The starting design is an 87-residue minibinder that lays two helices and the loop between them against its target, a nucleotide-binding protein from Herbaspirillum.

Target sequence: MAKVYISDTNIWIDFHHASLLNELFKLPFSLCCTEFVAFELDEPDLKPLIQLGLIIEPLSGEEIQQLEQLTQQHNNPSLADMSCYYLAKERQMPLLTGDGKLRTLAKNESVQVHGALWLLDQLVAHKVVLPNRAAAALQTMLDNNARLPAAECRIRFEHWN

Starting binder sequence: MKEIFEELKEEYFELGKIAMKIAKKYFKKTGSFELYKEFFAYYYEYANFRSEFEKIGEKDKEKLLKEFRKFLKKYEKYLEKLIKEYQ

Co-folded model of the target and the binder:
Amino acid sequence: MAKVYISDTNIWIDFHHASLLNELFKLPFSLCCTEFVAFELDEPDLKPLIQLGLIIEPLSGEEIQQLEQLTQQHNNPSLADMSCYYLAKERQMPLLTGDGKLRTLAKNESVQVHGALWLLDQLVAHKVVLPNRAAAALQTMLDNNARLPAAECRIRFEHWN
Amino acid sequence: MKEIFEELKEEYFELGKIAMKIAKKYFKKTGSFELYKEFFAYYYEYANFRSEFEKIGEKDKEKLLKEFRKFLKKYEKYLEKLIKEYQ
Repeated sequence: MAKVYISDTNIWIDFHHASLLNELFKLPFSLCCTEFVAFELDEPDLKPLIQLGLIIEPLSGEEIQQLEQLTQQHNNPSLADMSCYYLAKERQMPLLTGDGKLRTLAKNESVQVHGALWLLDQLVAHKVVLPNRAAAALQTMLDNNARLPAAECRIRFEHWN
Repeated sequence: MKEIFEELKEEYFELGKIAMKIAKKYFKKTGSFELYKEFFAYYYEYANFRSEFEKIGEKDKEKLLKEFRKFLKKYEKYLEKLIKEYQ
């Protein structure tokens, strides 16, 4: 059974900028998001992502009510972020995010969390992209204001040249 | 019928994008989740159409799609008022 990772909006934006969206769906695991990510995501268009294998997880009436409460409890207006965190917690799914607040919430709930650098590592490790292409993609993400830890980026640049 | 449902679903998502942007802007200005409450109410109605479309027989789907169109017109009118008030 393929493992399913739930992703926030920024992962899609970062990999769109880096021209690696197609490559993400060549990894040996599935990617999903919520319909609330679709409400926030202007670019890339959701339709091509579905055709690449993106899974859109629907919420039930009860889950919608719980999400509304959770959003108020955290005083967080991002339904995309809160819905991804909610499903990661409730369905015990690993979460893909670069947001420090979501990372902290996920850690407190013992939810596995990864970011864009981990995904680049996966692309190299599974030989979906060569190391030099991963380095170029990382540089492009940084040039487009991706907020990634500088020391961790330097380590990758040193390994990937 | 499935094609028509998907077209109406896309129309809902376009309206929902507008609704979410306004609700987020309102929250940033006021600190209030009031417009998110309405967003969730409309999302809940949409979610019911999604669920019912999968459950009912083909004869009943035409009626459901008619109700979905009626719902979308209601949502559109709500958003027109919201845009005028909070632009």

The binder's first helix covers target F39 with Y12, F13, K17 and M20, while E10, K21 and K24 form salt bridges to target K47, D42 and E40. Its second helix sets aromatic side chains against target F36, I64 and L79 and makes polar contacts with target E35. All structures and effects described here are computed predictions, and real binding may differ.

## Mutant 1: F33I

Binder F33, in the connecting loop, rests against target T71, Q72, N75 and N76. With isoleucine there, predicted binding is essentially unchanged, and the starting design remains the current lead. I33 keeps only the contact with target Q72, which suggests that the ring's broader coverage adds little.

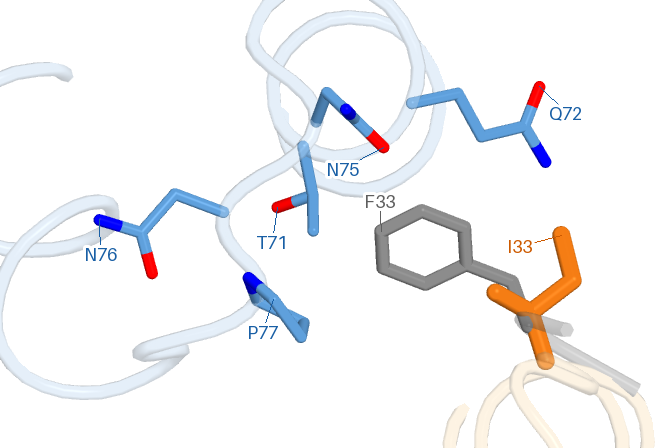
F33I beside target T71, Q72, N75 and N76, with the old side chain gray, the new one orange and target residues blue. Here and below, any dashes link polar atoms that lie close in one sampled model; only those that persist from model to model count as bonds in the text.

## Mutant 2: F13Q/F33V/K37I/Y43E

Besides the loop's F33, this mutant replaces F13, which covers target E35, A38 and F39; K37, which grazes target E68; and Y43, which hydrogen-bonds to target E35 and lies against F36, F39 and I64. Predicted affinity falls sharply. The binder sits differently, with E43 pairing with target K47 and V33 meeting target I64. Losing two rings around target F39 is a plausible cause, though no edit is isolated.

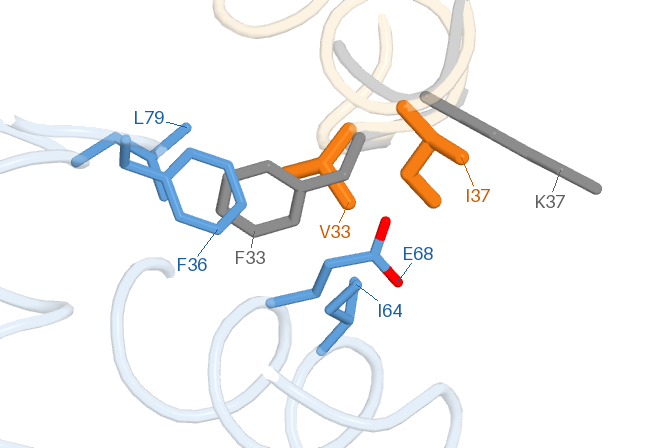
F33V and K37I near target F36, I64, E68 and L79, with the old binder overlaid on the new pose.

## Mutant 3: R50D

In the second helix, R50 forms a salt bridge with target E35, touches P58 and hydrogen-bonds to the L59 backbone. Aspartate reduces predicted binding. D50 makes no lasting contact and the binder shifts, probably because the short, acidic side chain can replace neither arginine's reach nor its hydrogen-bond donors.

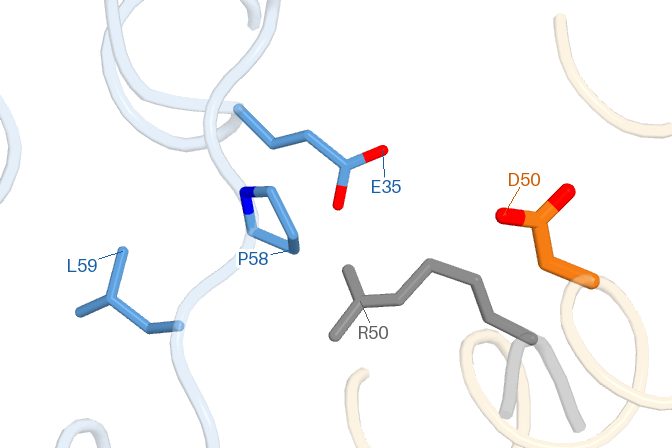
R50D with target E35, P58 and L59.

## Mutant 4: R50M

Methionine now replaces the same arginine beside target E35, P58 and L59. Predicted binding is weaker than for the current lead. M50 also finds no steady partner, so the previous loss probably reflects the missing arginine more than the added negative charge.

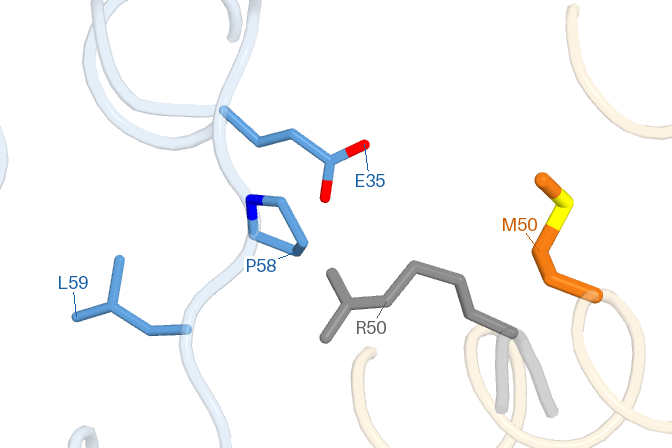
R50M beside target E35, P58 and L59.

## Mutant 5: Y36D

Binder Y36, early in the second helix, lies against target P77 and L79 and hydrogen-bonds to the P77 backbone. Predicted affinity rises with aspartate, and this mutant becomes the current lead.

D36 only brushes those residues. Elsewhere, binder Y43 gains a hydrogen bond to the target L59 backbone, and F13 and M20 reach target L46 and E40, while binder E10 and R50 lose their salt bridges. Removing the bulky ring may let the helices settle differently, but the contacts give no clear explanation.

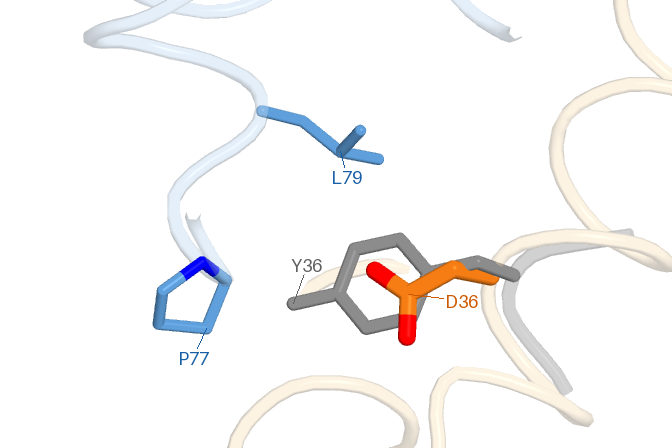
Y36D with target P77 and L79.

## Mutant 6: M20N/K21E

In the first helix, M20 nestles among target F36, F39, E40 and L79, and K21 pairs with target D42. The double edit lowers predicted affinity. N20 just skims target F39 and E40, and E21 has no stable contact, although binder K17 takes over the D42 salt bridge. Lost hydrophobic packing and an added acid near acidic target residues could both contribute.

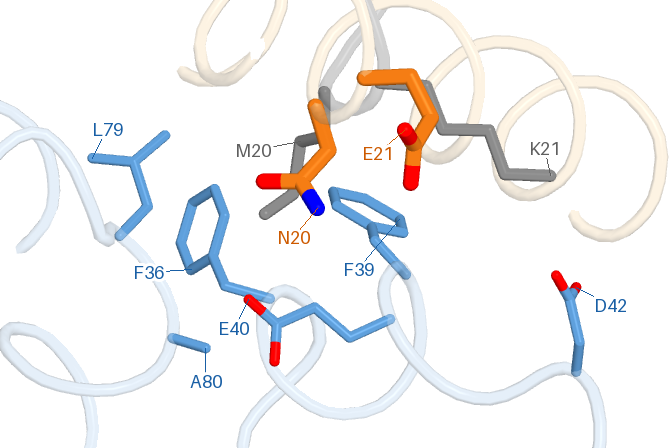
M20N and K21E with target F36, F39, E40, D42 and L79.

## Mutant 7: F39N

The binder's own F39, in the second helix, meets target F36, F39 and L79. Predicted binding is reduced by the change to asparagine. N39 holds none of these contacts, suggesting that a small polar group is a poor match for this hydrophobic patch.

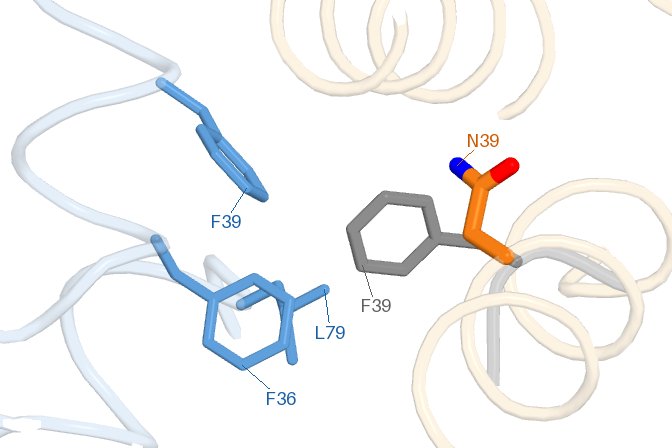
Binder F39N with target F36, F39 and L79.

## Mutant 8: Y12N/F13Y/M20Y/A47L

Binder Y12 grazes target F39, and F13 touches target A38, F39 and L46. M20 sits among target F36, F39, E40 and L79, and A47 abuts target S60. With all four replaced, predicted binding is much weaker.

Y20 adds hydrogen bonds to target E40 and the A80 backbone, and Y13 lies on target A38, F39 and K47. However, N12 loses contact, L47 fits only loosely, and Y43 gives up its bond to target L59. The loss cannot be assigned to one edit.

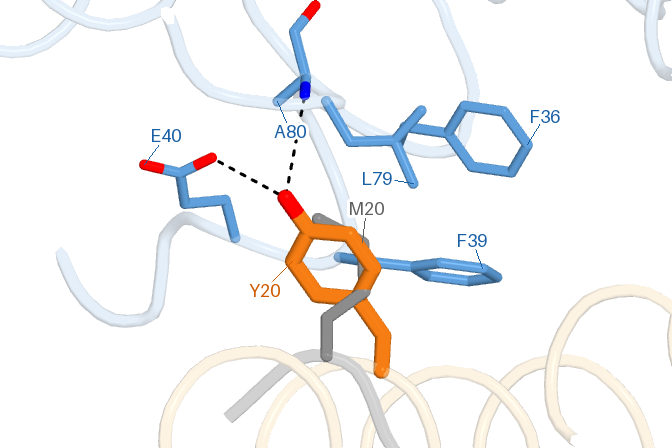
M20Y among target F36, F39, E40, L79 and A80.

## Mutant 9: K37N

K37, in the second helix, makes only glancing contact with target E68 and Q72. Asparagine leaves predicted affinity about level and is not carried forward. N37 has no persistent contact, consistent with a peripheral position that contributes little.

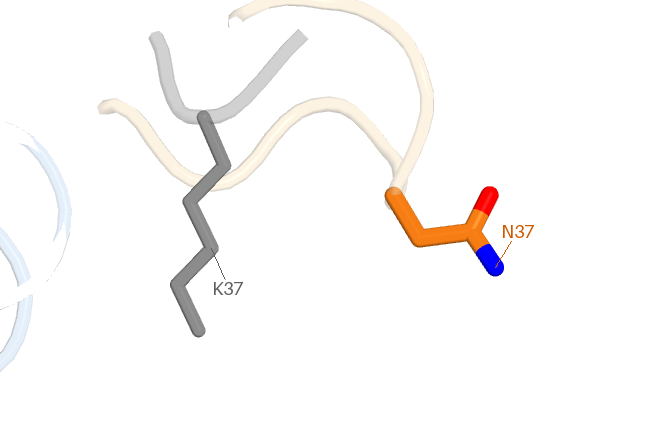
K37N, with the old binder overlaid on the new pose and no target residue close enough to draw.

## Mutant 10: M20Y/F27H

Both edits lie in the first helix, where M20 contacts target F36, F39, E40 and L79, and F27 leans on target P77. Predicted binding is improved, and the current lead now carries M20Y/F27H/Y36D.

Y20 stays against target F39, E40 and L79 while hydrogen-bonding to E40 and the A80 backbone; H27 only just reaches target N75. Tyrosine's combination of packing and polar anchoring is a likely benefit, though it is not tested alone. The same bonds appear in mutant 8, hinting that the accompanying edits caused that loss.

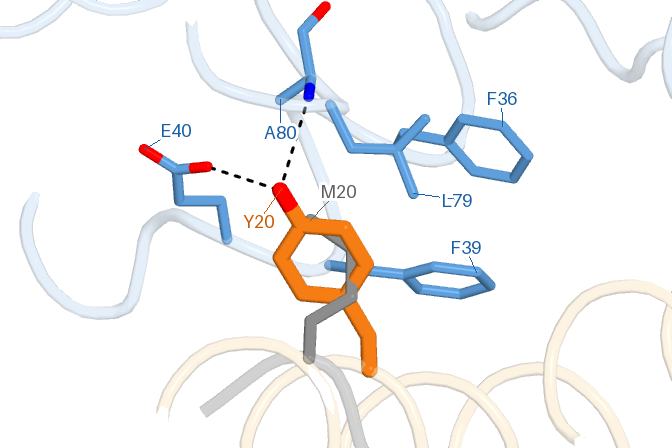
M20Y with target F39, E40, L79 and A80.

## Mutant 11: K2E

K2, at the start of the first helix, has no regular contact with the target. Reversing its charge leaves predicted binding effectively unchanged, so the current lead stands. E2 is equally detached, which probably explains the tolerance.

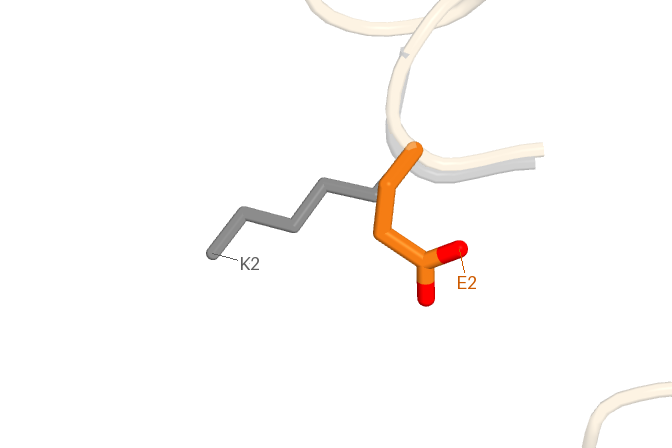
K2E, with no target residue near enough to be shown.

## Mutant 12: F13Y/K21E/F33G/Y46F

In the current lead, F13 touches target A38, F39 and K47, K21 pairs with target D42, F33 brushes target N75, and Y46 hydrogen-bonds to target E35. The four edits bring a large fall in predicted affinity.

Y13 now hydrogen-bonds to target E35, whereas F46 lacks the hydroxyl to do so, and E21 and G33 have no steady partners. Charge repulsion near target D42, a more flexible loop and altered bonding around E35 are all possible causes.

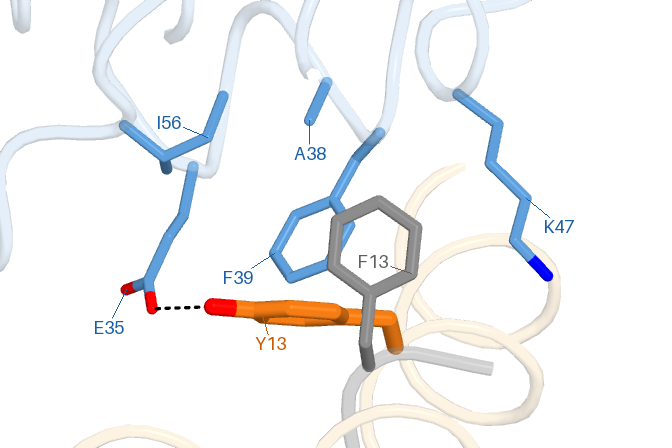
F13Y with target E35, A38, F39 and K47.

## Mutant 13: F13Y/K37V/F39Y/Y44V

F13, on target A38, F39 and K47, changes together with three second-helix residues. K37 skims target E68, binder F39 meets target F36, F39 and L79, and Y44 covers target G61, I64 and Q65. Predicted binding is greatly reduced.

Y13 again bonds to target E35 and leaves A38 and K47. V37 stays marginal, Y39 keeps the old contacts, and V44 retains only target I64. Every mutant containing F13Y fares much worse, which casts suspicion on it, but lost packing at binder position 44 or a hydroxyl buried at 39 could also matter.

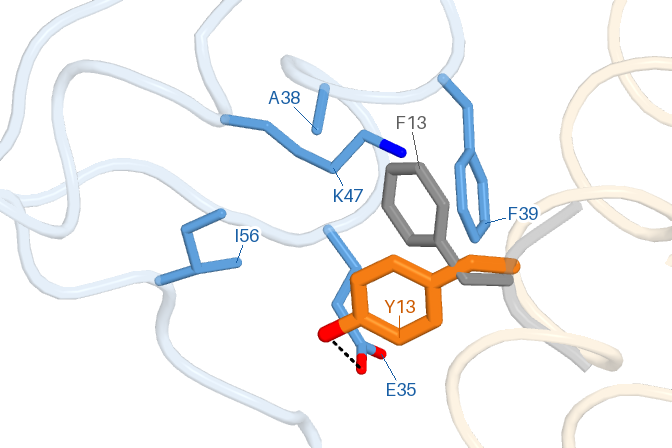
F13Y near target E35, A38, F39, K47 and I56.

## Mutant 14: K24F/F33R/F40L/S51E

K24 forms a salt bridge with target E40, and F33 lightly touches target N75. In the second helix, F40 lies on target I64, E68 and L79, while S51 has no stable contact. Predicted binding is stronger, and all four edits join the current lead.

R33 hydrogen-bonds to the backbone of target T71, H74, N75 and P77, as suits a side chain rich in donors. F24 rests on target E40 and S78, L40 adds target F36 to the earlier contacts, and E51 touches target S60 and bonds to the G61 backbone. The gain may be shared among these changes.

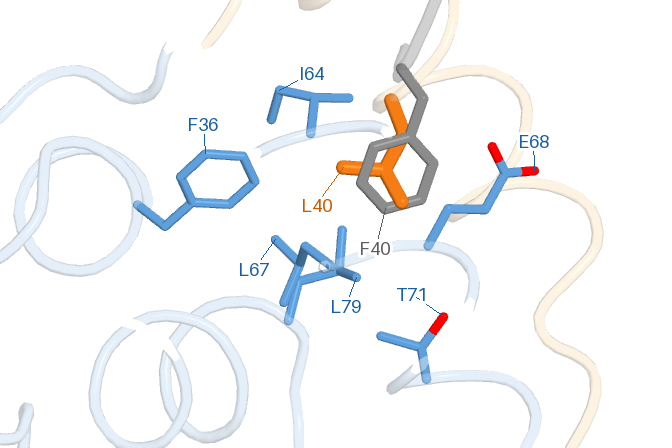
F40L with target F36, I64, E68 and L79.

## Mutant 15: Y12H/G16S/R33Q/K37F

Y12 and G16 both graze target F39, R33 grips the target backbone at T71, H74, N75 and P77, and K37 brushes target E68 and Q72. Predicted affinity stays about the same, and the current lead is retained.

H12 remains marginal, S16 sits against target F39, and F37 covers target E68, T71 and Q72. Q33 keeps backbone bonds only to target T71 and H74. Added packing may offset the lost hydrogen bonds, or neither may matter much.

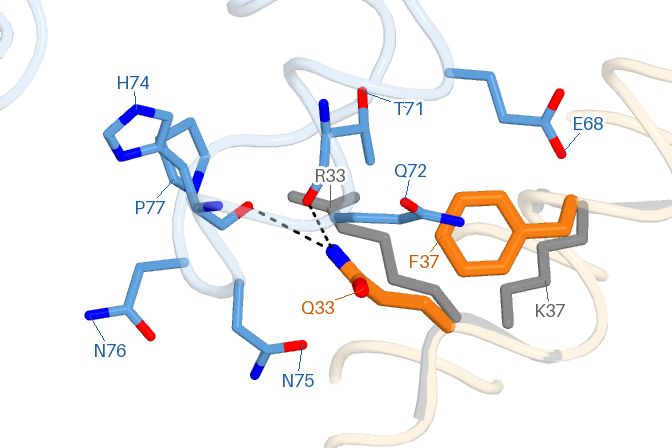
R33Q and K37F with target E68, T71, Q72, H74, N75 and P77.

## The resulting design

The best design overall is mutant 14, which carries M20Y/K24F/F27H/F33R/Y36D/F40L/S51E. Its predicted binding is much stronger than that of the starting design, and its interface is modelled with confidence.

Final binder sequence: MKEIFEELKEEYFELGKIAYKIAFKYHKKTGSRELDKEFLAYYYEYANFREEFEKIGEKDKEKLLKEFRKFLKKYEKYLEKLIKEYQ

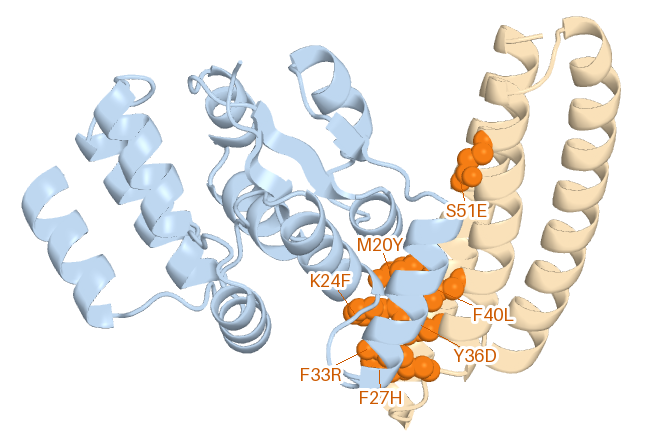
The whole final complex, with the target pale blue, the binder pale orange and side chains that differ from the start as orange spheres.

The predictions favor a hydrophobic core over target F36, F39, I64 and L79, supplied by binder F13, Y20, F39, L40, Y43 and Y44, with Y20 and Y43 also hydrogen-bonding to target E40 and E35. Around it, they favor polar side chains that reach the target backbone: R50 and E51 near target L59 and G61, and H27 and R33 near target N75. Binder position 36 does better with aspartate than with tyrosine, and complementary charges face target D42 and K47. Only the preferences at binder positions 36, 39 and 50 rest on single edits; the rest are inferred from combinations and contacts.

Binder positions 2, 33 and 37 tolerate some variation. The predictions argue against replacing R50 or putting small polar residues in the core and, less certainly, against tyrosine at binder position 13 or glutamate at 21.